Interviewer: How does a binder cover an exposed hydrophobic helix while satisfying the polar and charged groups along its edge? That is the problem at this site on a TusA family sulfurtransferase from Candidatus Bipolaricaulota.

The target is: MTRHHSSQKVLDLRGLKCPLTFVHLRLAFEEMNAGQLLRILIDDKLASVDVPKNAELEGHQVLSVKTLSDQLWEVCVRKAPFSDSPAS

The starting minibinder, 70 residues long, is: QRSFRFSPRVMRELTRGAAAFIRRAKRTGDVDGAREILRRMVAEASPENREEVREFAEEVYEYAKRRYAR

Structure prediction before any mutation:
Amino acid sequence: MTRHHSSQKVLDLRGLKCPLTFVHLRLAFEEMNAGQLLRILIDDKLASVDVPKNAELEGHQVLSVKTLSDQLWEVCVRKAPFSDSPAS
Amino acid sequence: QRSFRFSPRVMRELTRGAAAFIRRAKRTGDVDGAREILRRMVAEASPENREEVREFAEEVYEYAKRRYAR
Repeated sequence: MTRHHSSQKVLDLRGLKCPLTFVHLRLAFEEMNAGQLLRILIDDKLASVDVPKNAELEGHQVLSVKTLSDQLWEVCVRKAPFSDSPAS
Repeated sequence: QRSFRFSPRVMRELTRGAAAFIRRAKRTGDVDGAREILRRMVAEASPENREEVREFAEEVYEYAKRRYAR
């Protein structure tokens, strides 16, 4: 019985290469709450390596990196609890 | 779309500047009006990186023109 955060935000980065992928990742996280999950879709092999690395450098938690099919990767990331609190 | 090689520190700075530009361009539809953000980003780049940063800024600008200009 799972309930308290069943919804996920999806960020589709297909067609993009780094660093534009990082730009959009940052924009997505800026509109998210701490602890929320982001499911990221990638079709560039270099981005599939560098996007999770960038998320970790920004302090977020990479939960999984999966190859879904040829030229399609999914990265799941949890937003860090303290990275975007403007009131702090 | 070109691949760029920047150090992690420079990448973070460029990502922040490009995100600010895209946020403004997306909100307003005035991509040319938002372009000052990119010009400042290039002007603040170190001399050894400035040409490559200018090329990155140009790619970001063209991306935004295609997607957000109204």

Designer: Every structure and binding outcome here is computed, not measured.

Interviewer: What does Arg2Phe/Arg23Tyr/Tyr63Ser do to the starting binder?

Designer: Predicted affinity is far lower. Originally, Arg23 in helix 1 pairs with target Glu30, and Tyr63 in helix 3 lies against target Leu16, Leu20 and His24. Losing these may matter, but the variant cannot be placed reliably.

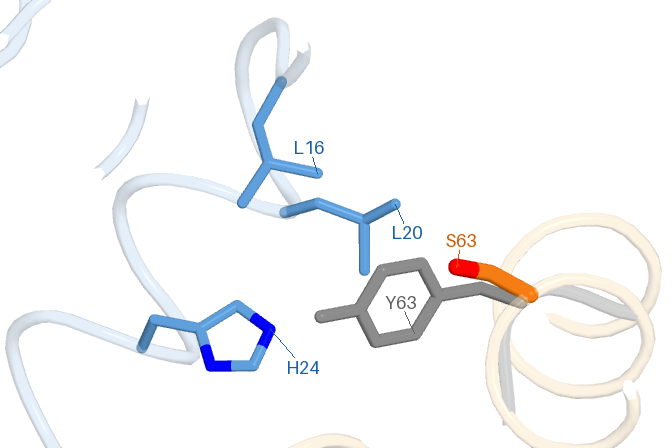
Tyr63Ser, overlaid on the earlier pose near target Leu16, Leu20 and His24, with the old side chain gray, the new orange and target residues blue. These views use one predicted model apiece and draw its polar contacts as dashes; the discussion ignores those that don't recur across predictions.

Interviewer: And Gln1Leu/Arg16Phe/Ala19Val?

Designer: It is predicted to bind worse than the start. In helix 1, position 16 loses contact with target Arg26, and Val19 trades target Leu27 for Val23. Leu1 also gives up faint contacts, so no single cause stands out.

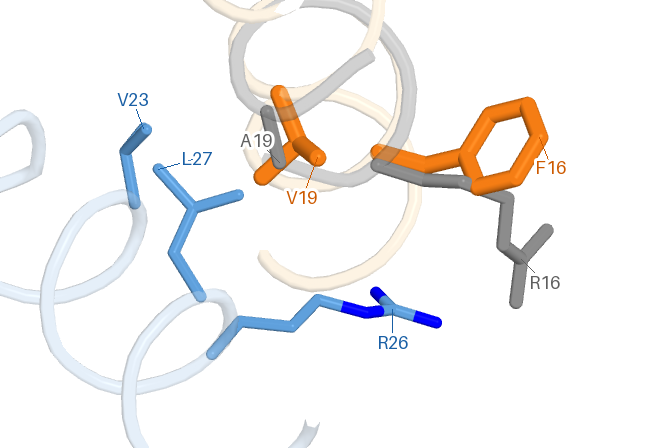
Ala19Val and Arg16Phe beside target Val23, Arg26 and Leu27.

Interviewer: What about Thr15Ile/Lys26Arg/Tyr63Asp?

Designer: Predicted binding is greatly improved, making this the current lead. Ile15 in helix 1 meets target Phe22, Val23 and Arg26 as threonine does, but may suit that largely nonpolar patch better. Binder Arg26 gains a salt bridge to target Glu31. Asp63 keeps the hydrogen bond to target His24, against which binder Arg67 now settles.

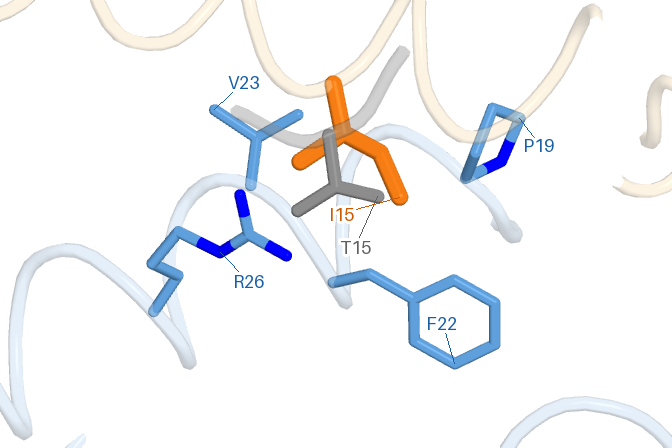
Thr15Ile with target Pro19, Phe22, Val23 and Arg26.

Interviewer: From there, Arg23Tyr/Phe56Asp/Glu59Leu?

Designer: Predicted affinity is much lower. Tyr23 cannot keep the salt bridge to target Glu30. In helix 3, Phe56 covers target Pro19 and Leu20, whereas Asp56 reaches only Pro19 and probably pays for placing charge against a nonpolar surface.

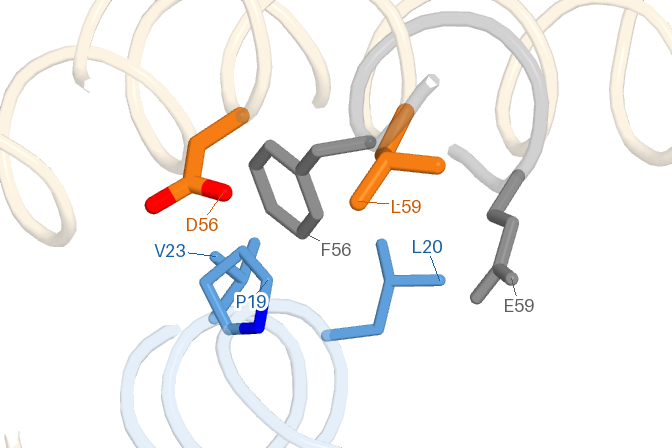
Phe56Asp and Glu59Leu near target Pro19, Leu20 and Val23.

Interviewer: Gln1Pro alone?

Designer: Predicted binding is essentially unchanged, and the replacement is not kept. Either residue at the binder's tip only grazes target Gly15 and Lys17.

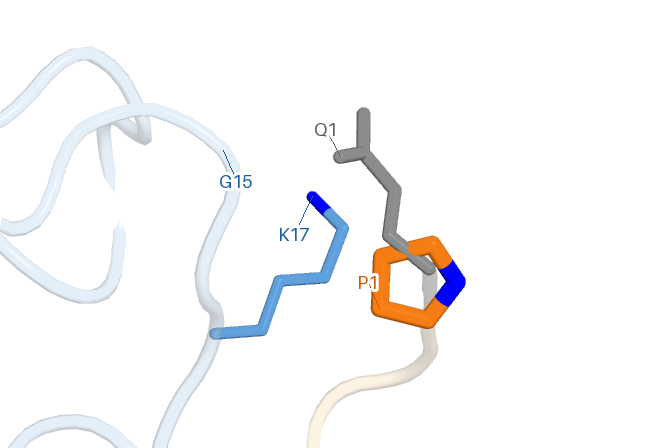
Gln1Pro beside target Gly15 and Lys17.

Interviewer: How does Ile22Val/Leu38Phe/Asp63Tyr fare?

Designer: Predicted binding is reduced. Val22 still meets target Leu27, Phe38 in helix 2 is off the interface, and Tyr63 hydrogen-bonds to target His24. However, the binder shifts and its Met11, Arg23 and Arg67 lose packing, which may explain the decline.

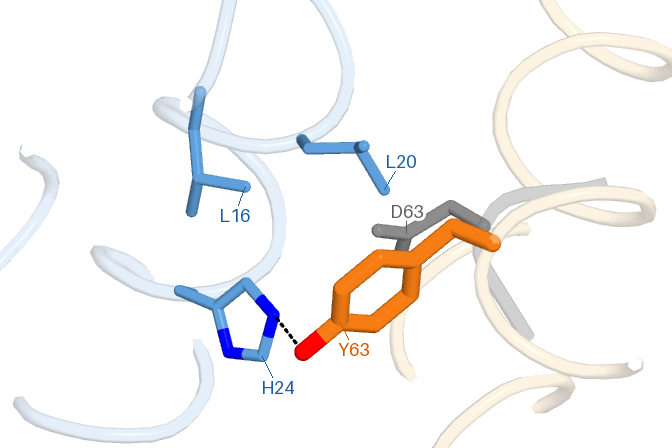
Asp63Tyr near target Leu16, Leu20 and His24, with the old binder overlaid on the new pose.

Interviewer: And Gln1Asn/Phe4Val/Met11Tyr?

Designer: This variant is predicted to bind far worse. Phe4, in the binder's opening loop, rests on target Pro19 and forms a backbone hydrogen bond with Cys18; Val4 does neither. Tyr11 retains methionine's contacts with target Pro19 and Phe22, so the loop is a plausible cause, though not an isolated one.

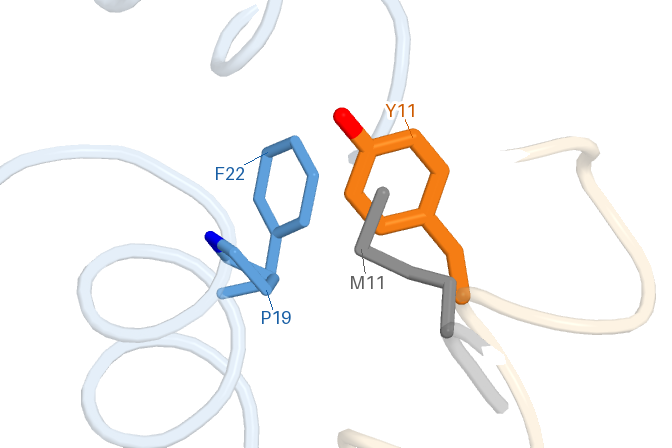
Met11Tyr with target Pro19 and Phe22.

Interviewer: What does Asp63Tyr do by itself?

Designer: Predicted affinity is far lower. The ring adds contact with target Leu16, but here the hydrogen bond to target His24 disappears, as does binder Arg67's packing there. The small carboxylate may accept a bond from histidine while helping position the arginine, one helical turn away.

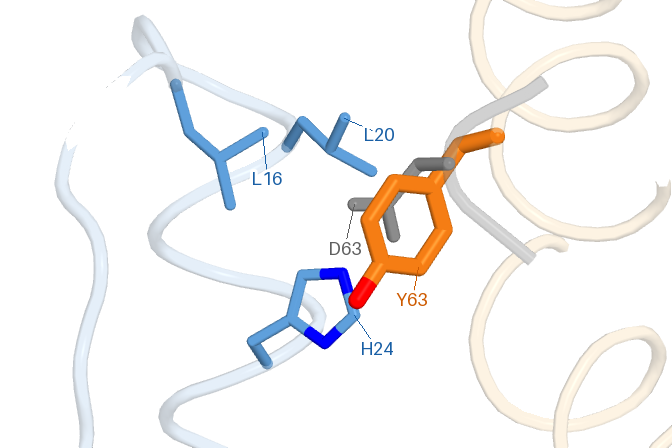
Asp63Tyr beside target Leu16, Leu20 and His24.

Interviewer: And Val60Phe?

Designer: Predicted binding is sharply reduced. Val60 in helix 3 just brushes target Leu20, while phenylalanine presses on Leu20 and Val23. The added contact does not explain the loss; perhaps the ring crowds the interface.

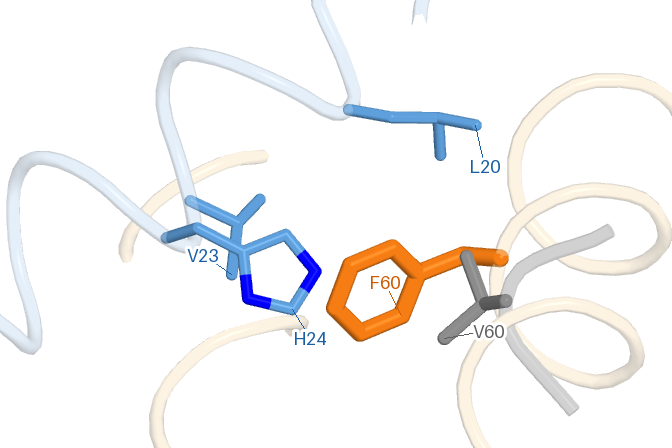
Val60Phe near target Leu20, Val23 and His24.

Interviewer: What happens with Phe4Lys/Arg26Gln/Asp63Ser?

Designer: It is predicted to bind much worse. Lys4 lets go of target Cys18 and Pro19, neutral Gln26 loses the salt bridge to target Glu31, and Ser63 no longer hydrogen-bonds to target His24. Any of these could contribute.

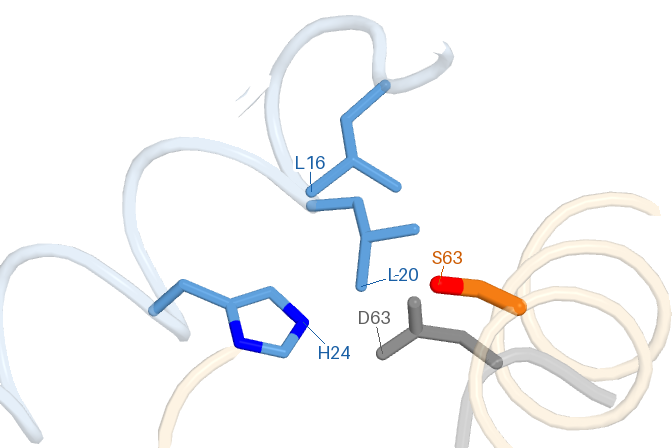
Asp63Ser with target Leu16, Leu20 and His24.

Interviewer: And with Arg2Ala/Phe56Met/Asp63Pro?

Designer: Predicted affinity is much lower. Met56 keeps target Pro19 but loses Leu20, and both Pro63 and binder Arg67 leave target His24. Proline, lacking a backbone amide hydrogen, may also distort helix 3.

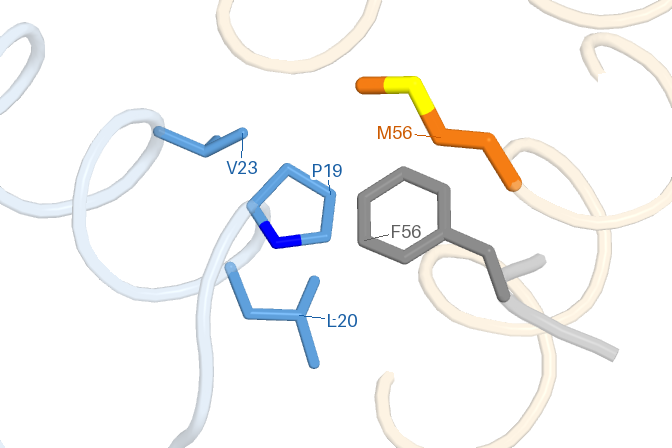
Phe56Met near target Pro19, Leu20 and Val23.

Interviewer: What about Ser7Pro?

Designer: Predicted affinity is higher, and this becomes the current lead. Neither residue holds a contact with the target, so contacts offer no explanation. Proline restricts backbone motion and may steady the loop leading into helix 1.

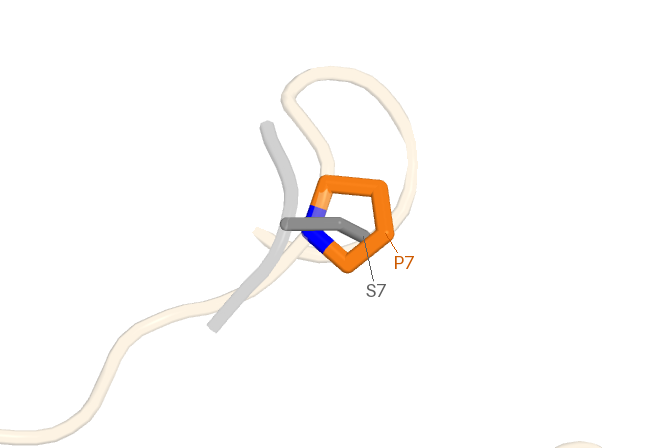
Ser7Pro, with no target residue near enough to draw.

Interviewer: On that background, Ile22Arg/Arg67Gly/Tyr68Asn?

Designer: The variant is predicted to bind worse. Arg22 still lies against target Leu27, but Gly67 and Asn68 lose the packing and light touch, respectively, on target His24. Glycine could also loosen the end of helix 3.

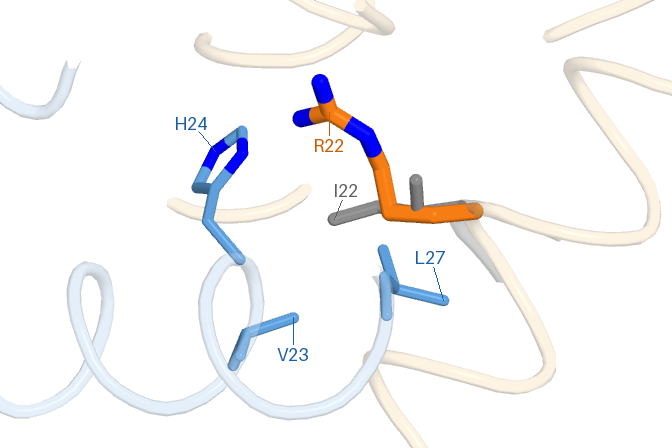
Ile22Arg beside target Val23, His24 and Leu27.

Interviewer: And Ser3Gly/Ala19Leu/Ile22Ala?

Designer: Predicted binding is greatly reduced. Gly3 and Ala22 keep only faint contact with target Lys17 and Leu27, respectively. Leu19 spreads from target Leu27 onto Val23 and Arg26, but that bulk either fails to compensate or is itself a burden.

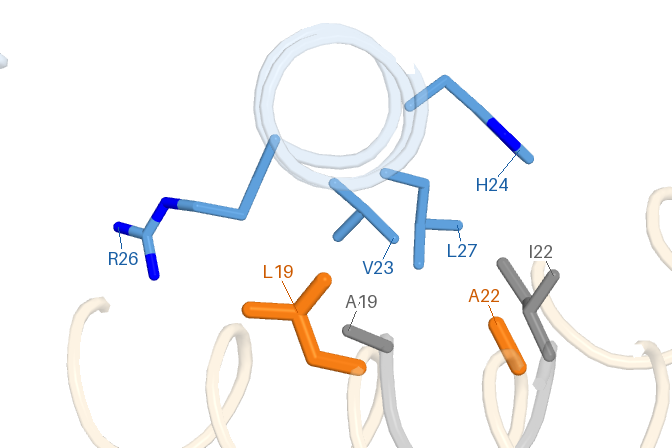
Ala19Leu and Ile22Ala with target Val23, His24, Arg26 and Leu27.

Interviewer: How about Ile15Thr/Asp63Tyr/Arg70Ser?

Designer: Predicted affinity is lower. Thr15 keeps isoleucine's partners, and position 70 stays off the target. Tyr63 hydrogen-bonds to target His24 here, yet binder Arg67 loses His24 and binder Phe56 loses target Leu20. That suggests aspartate offers more than its hydrogen bond, perhaps room for its neighbours to pack.

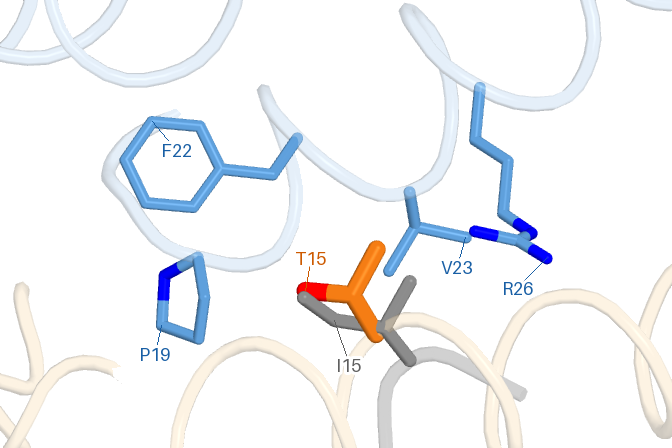
Ile15Thr near target Pro19, Phe22, Val23 and Arg26.

Interviewer: What does Phe56Ala do alone?

Designer: It is predicted to bind far worse. Alanine retains target Pro19 but not Leu20. The binder shifts, and its Ser3 and Phe4 lose their hold on target Lys17, Cys18 and Pro19, although other contacts form nearby. The ring at 56 therefore seems to help seat the opening loop as well.

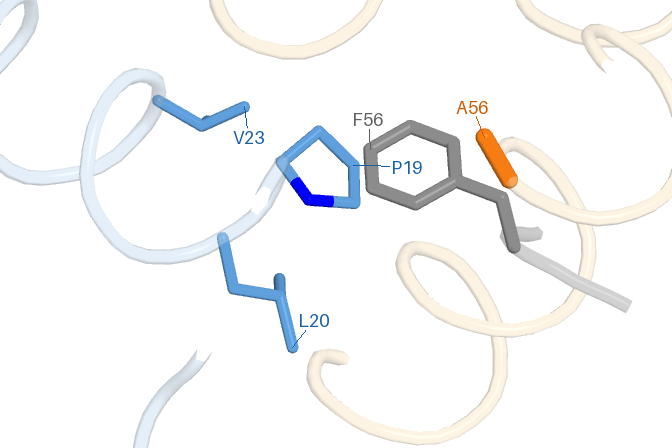
Phe56Ala beside target Pro19, Leu20 and Val23.

Interviewer: And Glu36Arg?

Designer: Predicted binding is about the same, so the current lead stands. Neither side chain at this helix 2 position engages the target, which probably explains why reversing the charge is tolerated.

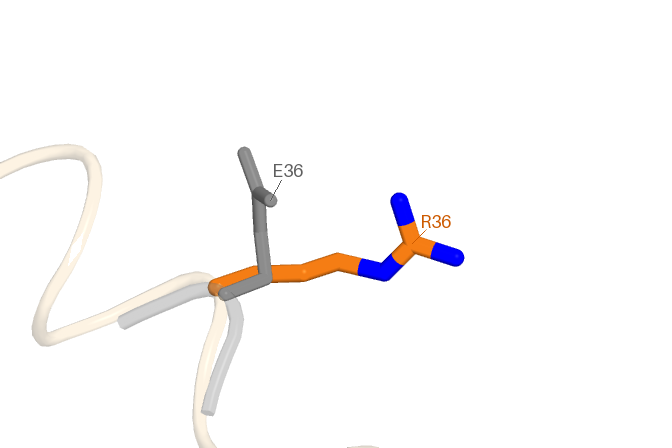
Glu36Arg, with no target residue close enough to show.

Interviewer: What about Ser3Tyr?

Designer: Predicted binding is effectively unchanged, and serine stays. Tyrosine keeps target Lys17, adds Cys18 and Leu46, and hydrogen-bonds to target Asp50. These extra contacts bring no evident gain, possibly because ordering the loop and shedding water offset them.

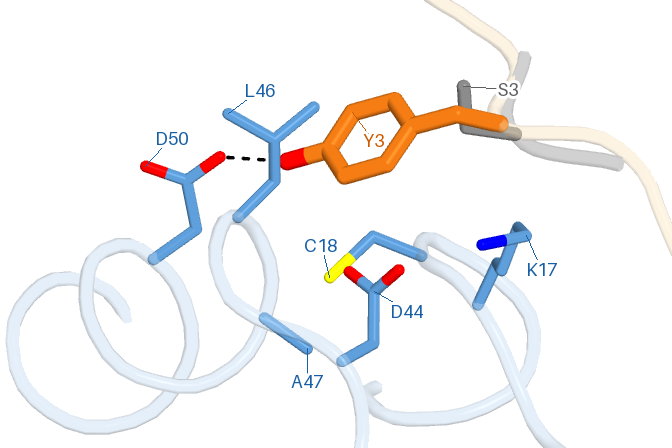
Ser3Tyr with target Lys17, Cys18, Leu46 and Asp50.

Interviewer: And Arg2His/Phe4Val/Asp63Leu?

Designer: Predicted affinity is far lower. Val4 loses target Cys18 and Pro19. Leu63, similar to aspartate in shape, touches target His24, but its side chain cannot hydrogen-bond, and binder Arg67 disengages. Both ends of the interface lose contacts, so the blame cannot be divided.

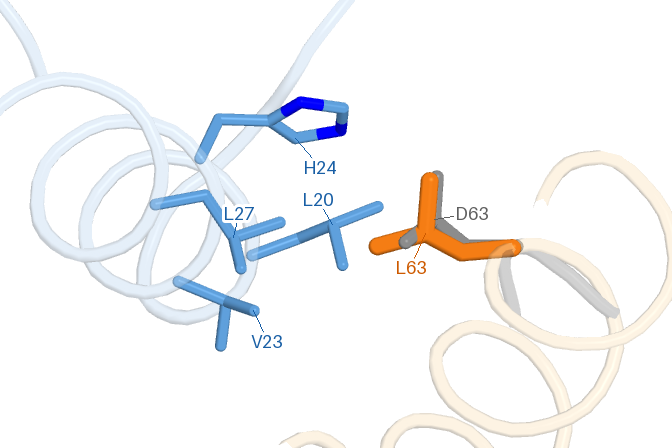
Asp63Leu near target Leu20, Val23, His24 and Leu27, with the old binder overlaid on the new pose.

Interviewer: Which design comes out best overall?

Designer: The one carrying Ser7Pro/Thr15Ile/Lys26Arg/Tyr63Asp. It is predicted to bind far better than the start, with a confidently modelled interface.

Its sequence is: QRSFRFPPRVMRELIRGAAAFIRRARRTGDVDGAREILRRMVAEASPENREEVREFAEEVYEDAKRRYAR

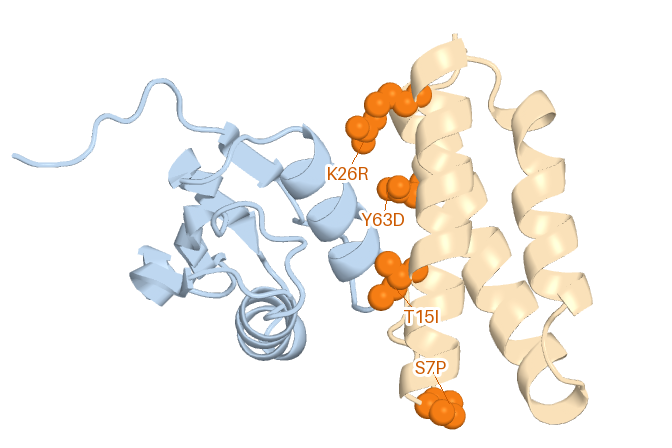
The final complex, with the target pale blue, the binder pale orange and side chains differing from the start as orange spheres.

Interviewer: So what does this target want from a binder?

Designer: The predictions favor a closely fitted nonpolar centre. Binder Phe56 covers target Pro19 and Leu20, while binder Phe4 and Met11 also meet Pro19, with Phe4's backbone bonded to target Cys18. Along helix 1, Ile15, Ala18, Ala19 and Ile22 cover target Phe22, Val23 and Leu27.

At the rim, they favor binder Asp63 and Arg67 at target His24, and arginines at 23 and 26 facing target Glu30 and Glu31. Proline is favored at loop position 7. Single replacements support Pro7, Phe56, Val60 and Asp63; the other preferences rest on contacts or combined changes.

They argue against shrinking binder position 56, placing a large ring at 60 or 63 and, less directly, replacing Phe4 or enlarging Ala19. More contact alone does not mean higher predicted affinity.